Mutating a minibinder against a bacterial DUF3244 domain-containing protein

Target, a bacterial DUF3244 domain-containing protein: MKKVKMYISFLLFLLFASSQVKAECSSKAKDIPVYKVKKHLGTRTTEPSVTASLEQNQLTVNVGCYMGIVKVYVYGANGSLMASSSGAIEGNGLCTLDLAAFENGSYNVTVELGDMIYWGMFDI

Starting binder: NNNRRKKMIYKITIAGDEYELEIEVDEDSPDAKRRAIEQLAQTMFVMVPYMRRNGYSPSEIEAARQQFYAMIRRLQ

Folding the sequences together gives this model.
């Protein structure tokens, strides 16, 4: 049992260590696909626009066609809240979070516009 | 390939309110079922912290979780 776990861990380490990191996009913004969850009971609302991107460990959420408070949350893969921000949007606006201190790993971003929820996944 | 990707709508009920969930699948892909399951699981992972932040009870959160599980079971 112990030898098998050590062998598997060693193989995973070798595969990871032999992986190449493409440097060609290291300084460019990476779009984060965004999906929505919304409460919808036949009330007509203008569809907001929500996009997210990551550049040099700075997360930017762009919100358009919205008037109100935007709340942004970043969670780690373990479910821990890692960062949050909020702000008022008057038509269009940006919400920016500095993720420079974040460890490599998988994260999610959640954007709340009232009862509309947008989310995406990204890696650092 | 982008023409083949569809956004599918699923529905859940949280404390009497209906929510629409958006997932993206390539219906022609041999792994479309697996990807739909993954996206439903990812959506649940987002929604549980949302419900905690907004003061939903543990029983309401569990009821939502069971709806996600039922949708996932239906796809298997």
């Amino acid at each position: 049992m112990k030898k098998v776990k050590m062998y598997i861990s060693f193989l995973l380490f070798l595969l990871f260590a032999s992986s190449q990191v493409k440097a060609e996009c290291s300084s460019k913004a990476k779009d984060i696909p965004v999906y929505k969850v919304k409460k919808h009971l036949g009330t007509r609302t203008t569809e907001p626009s929500v996009t997210a991107s990551l550049e040099q460990n700075q997360l930017t959420v762009n919100v358009g066609c919205y008037m109100g408070i935007v709340k942004v949350y970043v969670y780690g893969a373990n479910g821990s809240l890692m960062a949050s921000s909020s702000g008022a949007i008057e038509g269009n606006g940006l919400c920016t979070l500095d993720l420079a201190a974040f460890e490599n790993g998988s994260y999610n971003v959640t954007v709340e516009l009232g009862d509309m929820i947008y989310w995406g996944m990204f890696d650092i | 390939n982008n023409n083949r990707r569809k956004k599918m709508i699923y529905k859940i009920t949280i404390a009497g309110d209906e929510y629409e969930l958006e997932i993206e699948v390539d219906e022609d892909s041999p792994d479309a079922k697996r990807r739909a399951i993954e996206q439903l699981a990812q959506t649940m992972f987002v929604m549980v912290p949302y419900m905690r932040r907004n003061g939903y009870s543990p029983s309401e959160i569990e009821a939502a979780r069971q709806q996600f599980y039922a949708m996932i079971r239906r796809l298997q």

Every structure and outcome described here is a computed prediction, and none has been measured.

1. The starting binder, as first template, receives E20->R and Q42->L. E20, on strand 2, forms a backbone hydrogen bond with target K38, and Q42, on helix 1, rests against target W119. The result is a large predicted loss, with no reliable placement of the binder. Arginine may be unwelcome beside the target's lysines, or leucine may poorly replace the polar glutamine.

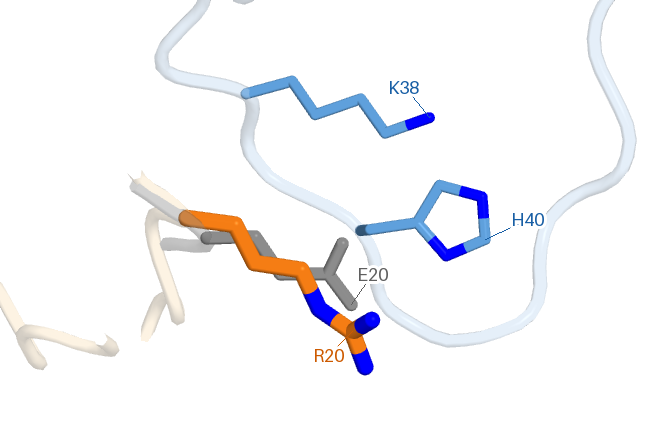
E20->R laid onto the template's pose near target K38 and H40, with the old side chain gray, the new one orange and target residues blue. Each close-up shows one of several predicted models, with close polar atoms joined by dashes; a bond that most other predictions lack is treated as absent in the text.

2. This variant combines E20->F, at the backbone link to target K38, with F45->W on helix 1, where phenylalanine touches target A77 and G79. A predicted loss follows. F20 keeps the link and meets target H40 and L41, while W45 reaches target A77, Y107, N108 and M121. However, binder Y19 and E22 lose contacts with target K38 and K36, respectively, suggesting that the added bulk disturbs the fit.

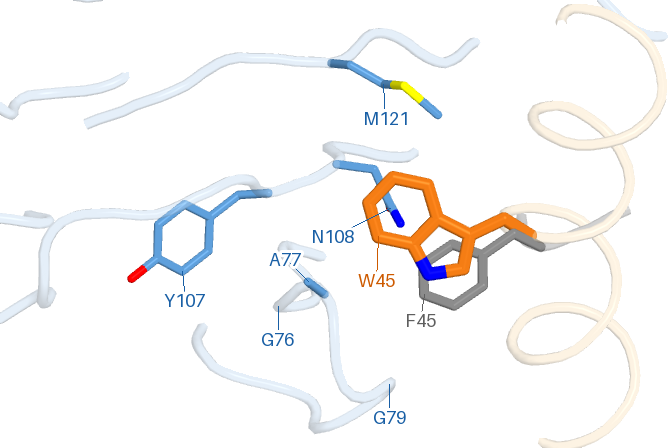
F45->W with target G76, A77, G79, Y107, N108 and M121.

3. E22->N alters a strand 2 residue that hydrogen-bonds to and lies against target K36, and Y50->I replaces a helix 1 ring touching target E112 and I117. The predicted loss is large. The binder docks differently, with I50 against target V4 and L11 and N22 grazing target F16. The tyrosine may help hold the original site, though neither mutation is isolated.

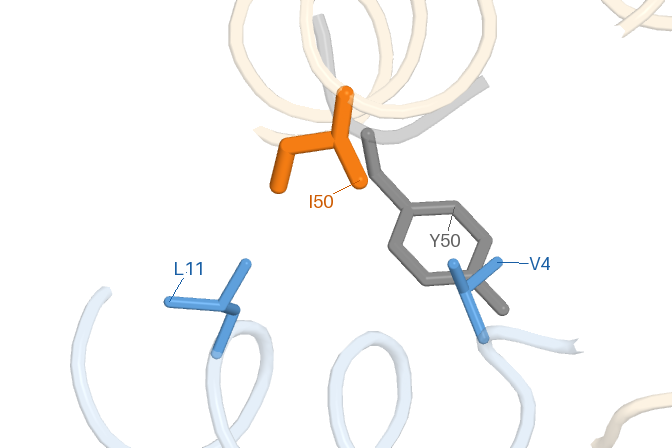
Y50->I with target V4 and L11, the old binder laid onto the variant's pose.

4. Helix 1 takes Q42->W and M47->W. Q42 contacts target W119, and M47 covers target V37 and I117. This brings a large predicted loss and no dependable binding geometry. The rigid rings probably do not fit where flexible side chains did.

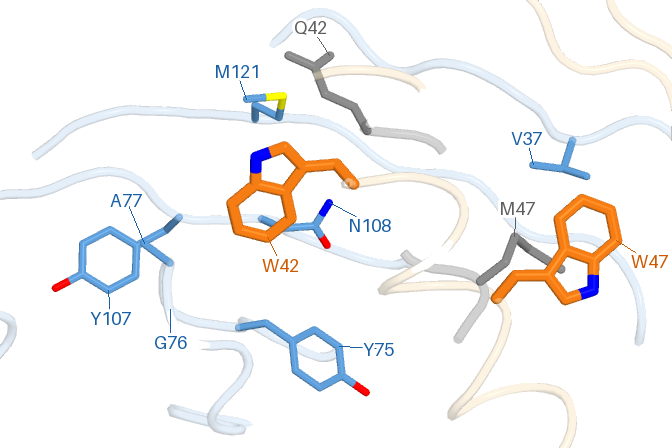
Q42->W and M47->W amid target residues including V37, Y75, Y107, N108 and M121.

5. E22->D shortens the acid beside target K36, and P49->N replaces a helix 1 proline lying against target Y75. The pair gives a predicted gain and becomes the template. D22 retains backbone pairing and packing with target K36 but drops a further hydrogen bond to it, and N49 still meets target Y75. Binder Q39 and F45 now reach target Y35 and Y75, respectively, while binder V46 leaves target T110. Removing proline may let the helix settle better, but either mutation could be responsible.

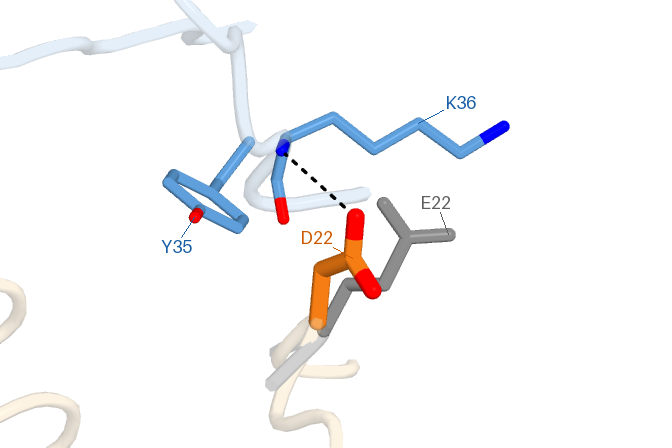
E22->D with target Y35 and K36, the old binder laid onto the variant's pose.

6. E38->D on helix 1 and Y69->Q on helix 2 change residues with no lasting target contact. The prediction is essentially unchanged. Neither replacement engages the target steadily, which probably explains the tolerance, and the template stays.

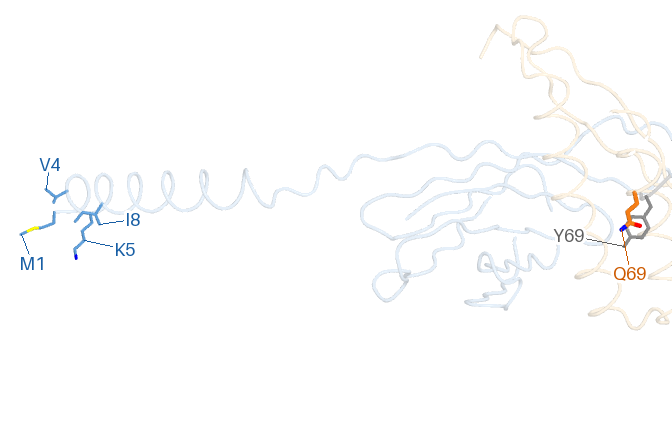
Y69->Q with target M1, V4, K5 and I8.

7. Next come K6->I, at a strand 1 position without stable target contact, and E20->D, at the backbone link to target K38. There is no clear predicted gain or loss, and neither is kept. I6 stays off the interface, while D20 preserves the link and adds packing and a hydrogen bond with target H40. That loop contact appears to add little.

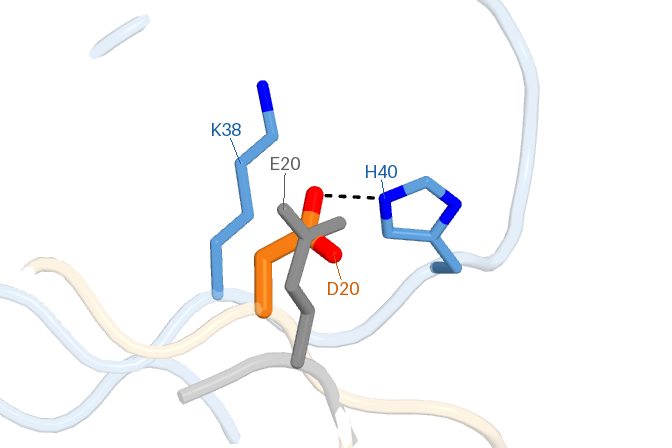
E20->D with target K38 and H40.

8. E20->M and D22->Q remove acids from strand 2, where the backbone pairs with target K38 and K36. The prediction stays about level, so the template stands. M20 keeps its pairing and touches target H40, whereas Q22 only brushes target K36. Either these acids are dispensable or the changes offset each other.

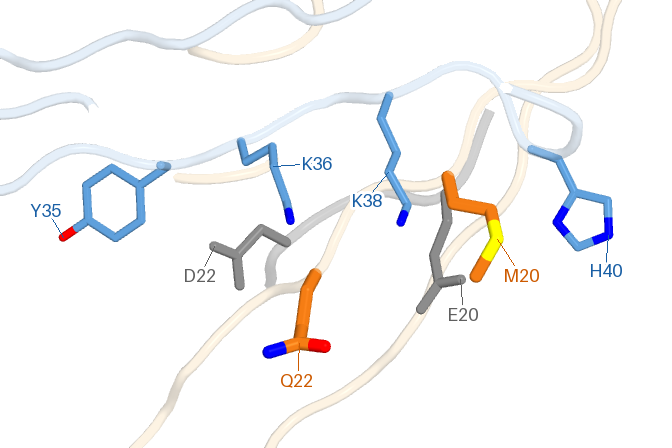
E20->M and D22->Q with target Y35, K36, K38 and H40.

9. R53->Y on helix 1 accompanies Q66->Y on helix 2. R53 leans on target Y73, hydrogen-bonds to target Y75 and forms a salt bridge with target E112; Q66 has no regular partner on the target. The outcome is a large predicted loss, and the binder's position becomes uncertain. A plausible cause is that neutral tyrosine cannot supply the salt bridge.

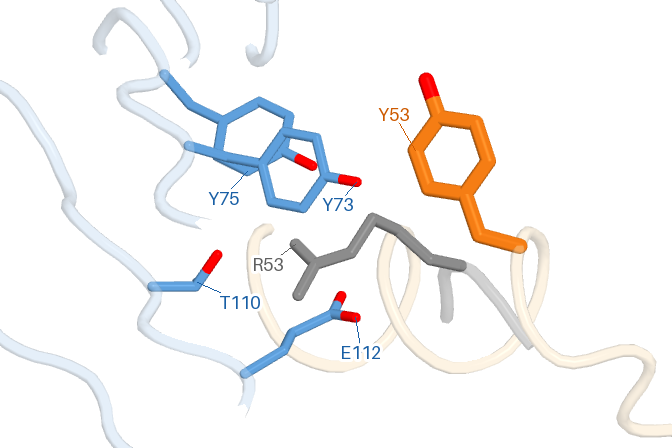
R53->Y with target Y73, Y75, T110 and E112.

10. E18->R and R35->E reverse charges in opposite directions. E18, on strand 2, bonds backbone to backbone with target H40, while R35, on helix 1, makes no sustained target contact. A predicted gain makes this variant the template. R18 keeps the same bond and E35 remains unengaged, so the contacts do not explain the gain. Net charge is preserved, but its new distribution might suit the fold or the target.

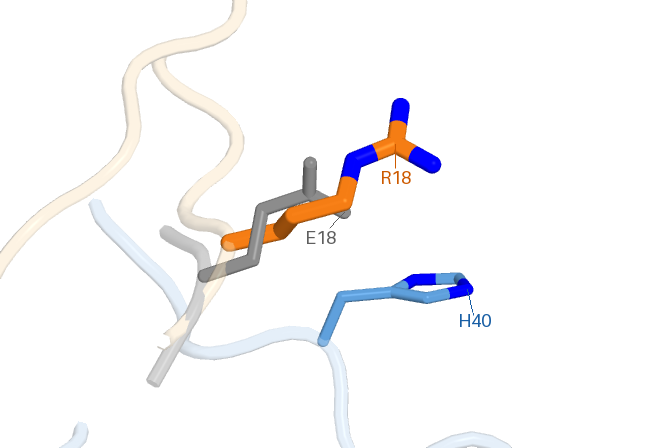
E18->R with target H40.

11. Y19->E replaces a strand 2 ring spread across target V37, K38 and K39, and Y69->E changes a helix 2 residue outside the interface. Together they produce a large predicted loss. The binder shifts, and E19 instead touches target H40 and bonds to its backbone. Binder D17 loses its packing and salt bridge with target K39, and binder R18 its bond to target H40. The ring probably holds the strand in place through nonpolar packing that glutamate cannot provide.

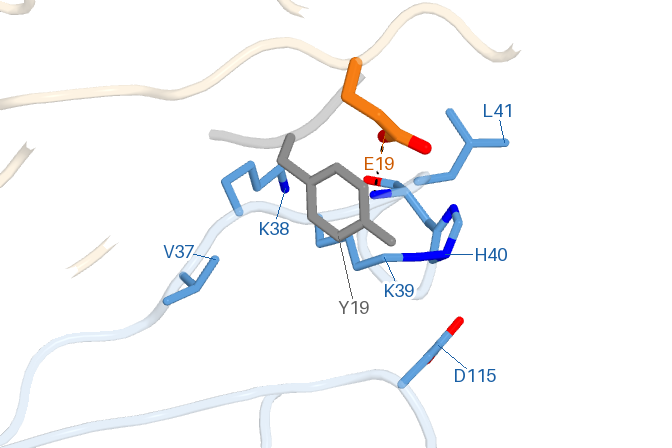
Y19->E with target V37, K38, K39, H40, L41 and D115.

12. R53->Y is now paired with R73->H. Binder R53 engages target Y73, Y75 and E112, whereas binder R73, on helix 2, has no persistent target contact. The variant shows a large predicted loss. Y53 only skims target Y75 and L81; binder T43 gains contact with target W119, but binder Q42 loses a hydrogen bond to target N108. The missing arginine interactions are the likelier cause.

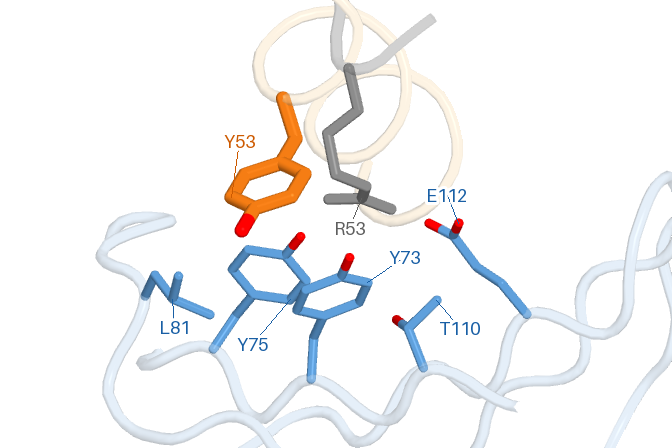
R53->Y with target Y73, Y75, L81, T110 and E112.

13. E38->G, at a helix 1 position off the interface, joins R53->Y, at the partner of target Y73, Y75 and E112. Again the predicted loss is large. Y53 rests on target Y75 without the hydrogen bond or salt bridge, and G38 remains unengaged. Glycine may weaken the helix, but similar losses with three different companion mutations point to R53->Y.

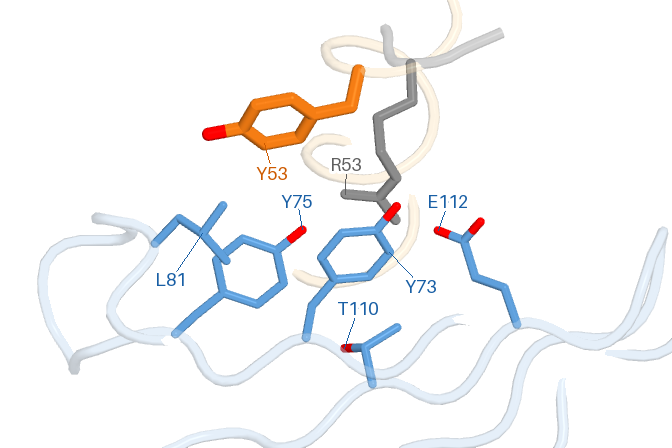
R53->Y shown with target Y73, Y75, L81, T110 and E112.

14. E24->D shortens a strand 2 residue touching target Y35, and Y50->Q replaces the ring against target E112 and I117. A large predicted loss results. D24 hardly reaches target Y35, Q50 retains only target I117, and binder Q42 loses its bond to target N108. As with isoleucine, the replacement at 50 may lack tyrosine's broad surface, although the shorter acid could also contribute.

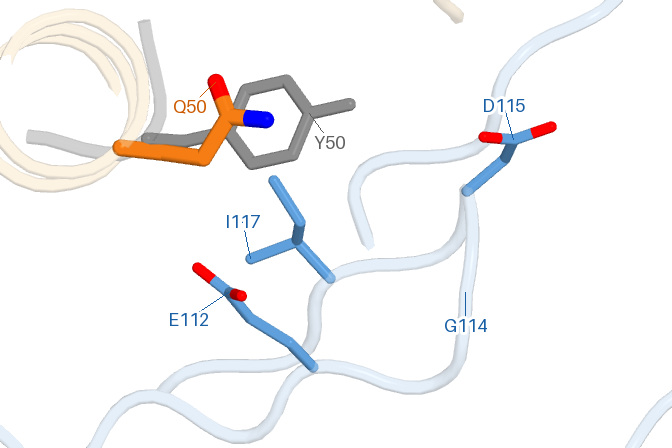
Y50->Q with target E112, G114, D115 and I117.

15. L21->W enlarges the strand 2 residue against target V37, and R53->W replaces the arginine at target Y73, Y75 and E112. These mutations yield a large predicted loss, with no trustworthy docking arrangement. Crowding at binder position 21, removal of the salt bridge, or both could account for it.

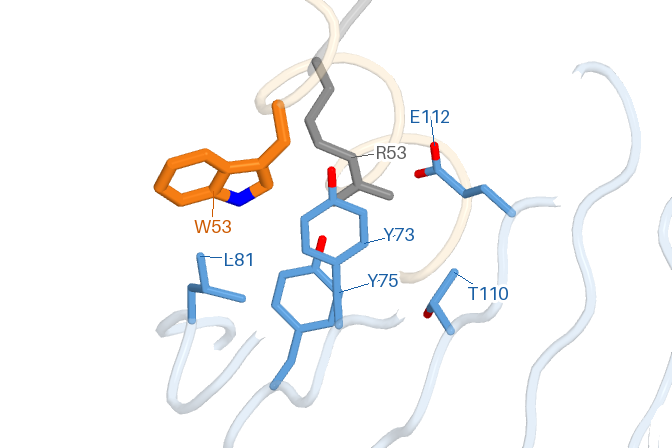
R53->W with target Y73, Y75, L81, T110 and E112.

16. R53->L puts an aliphatic side chain where arginine meets target Y73, Y75 and E112, and Q66->T changes a helix 2 position off the interface. The result is a predicted loss, milder than with the aromatic replacements. L53 still touches target Y73 but makes neither polar interaction, T66 stays unengaged, and binder D22 picks up packing against target K36. Leucine seems to mimic arginine's hydrocarbon stem without replacing its charged tip.

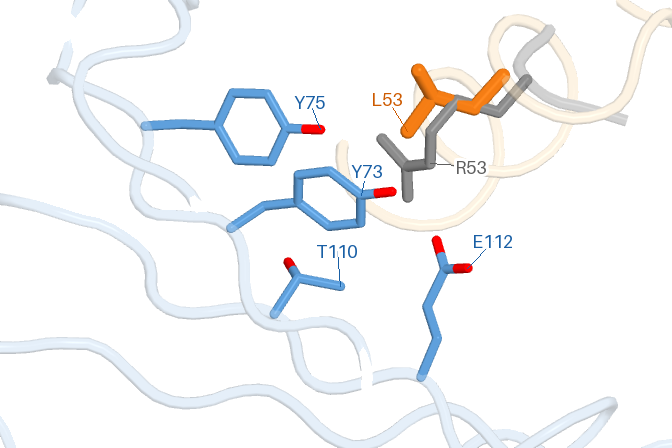
R53->L with target Y73, Y75, T110 and E112.

The best design is variant 10, which carries E18->R, E22->D, R35->E and P49->N. It shows a large predicted gain over the start, and its interface is modelled with confidence.

Final binder: NNNRRKKMIYKITIAGDRYELDIEVDEDSPDAKREAIEQLAQTMFVMVNYMRRNGYSPSEIEAARQQFYAMIRRLQ

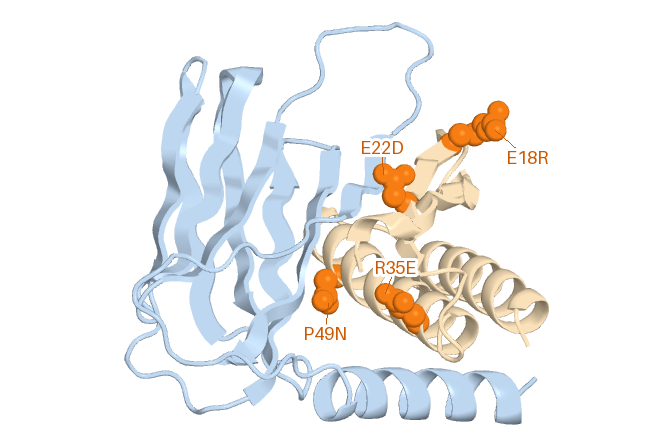
The final complex, with the target pale blue, the binder pale orange and side chains that differ from the start as orange spheres.

The predictions favor a binder whose strand 2 pairs through the backbone at positions 18, 20 and 22 with target H40, K38 and K36. These bonds can survive side-chain changes, and extra contact with target H40 brings no evident benefit. Along this strand, the favored binder has an acid at 17 for target K39, an aromatic ring at 19 across target V37 to K39, leucine at 21 against target V37, and glutamate at 24 reaching target Y35.

On helix 1, the best-supported preference is arginine at 53, facing target Y73, Y75 and E112, followed by tyrosine at 50 against target E112 and I117. Binder Q39, Q42, T43 and V46 gather around target W119, with the Q42 amide available for its hydrogen bond to target N108. Binder F45 and M47 supply nonpolar surface, the first to target Y75 and the second to target V37 and I117. Binder D22 with N49, and R18 with E35, are supported only as pairs.

The predictions disfavor losing the binder's charge at 53 or its rings at 19 and 50, and introducing tryptophan at 21, 42, 45 or 47. Because every variant carries two mutations, each of these single-position preferences remains an inference.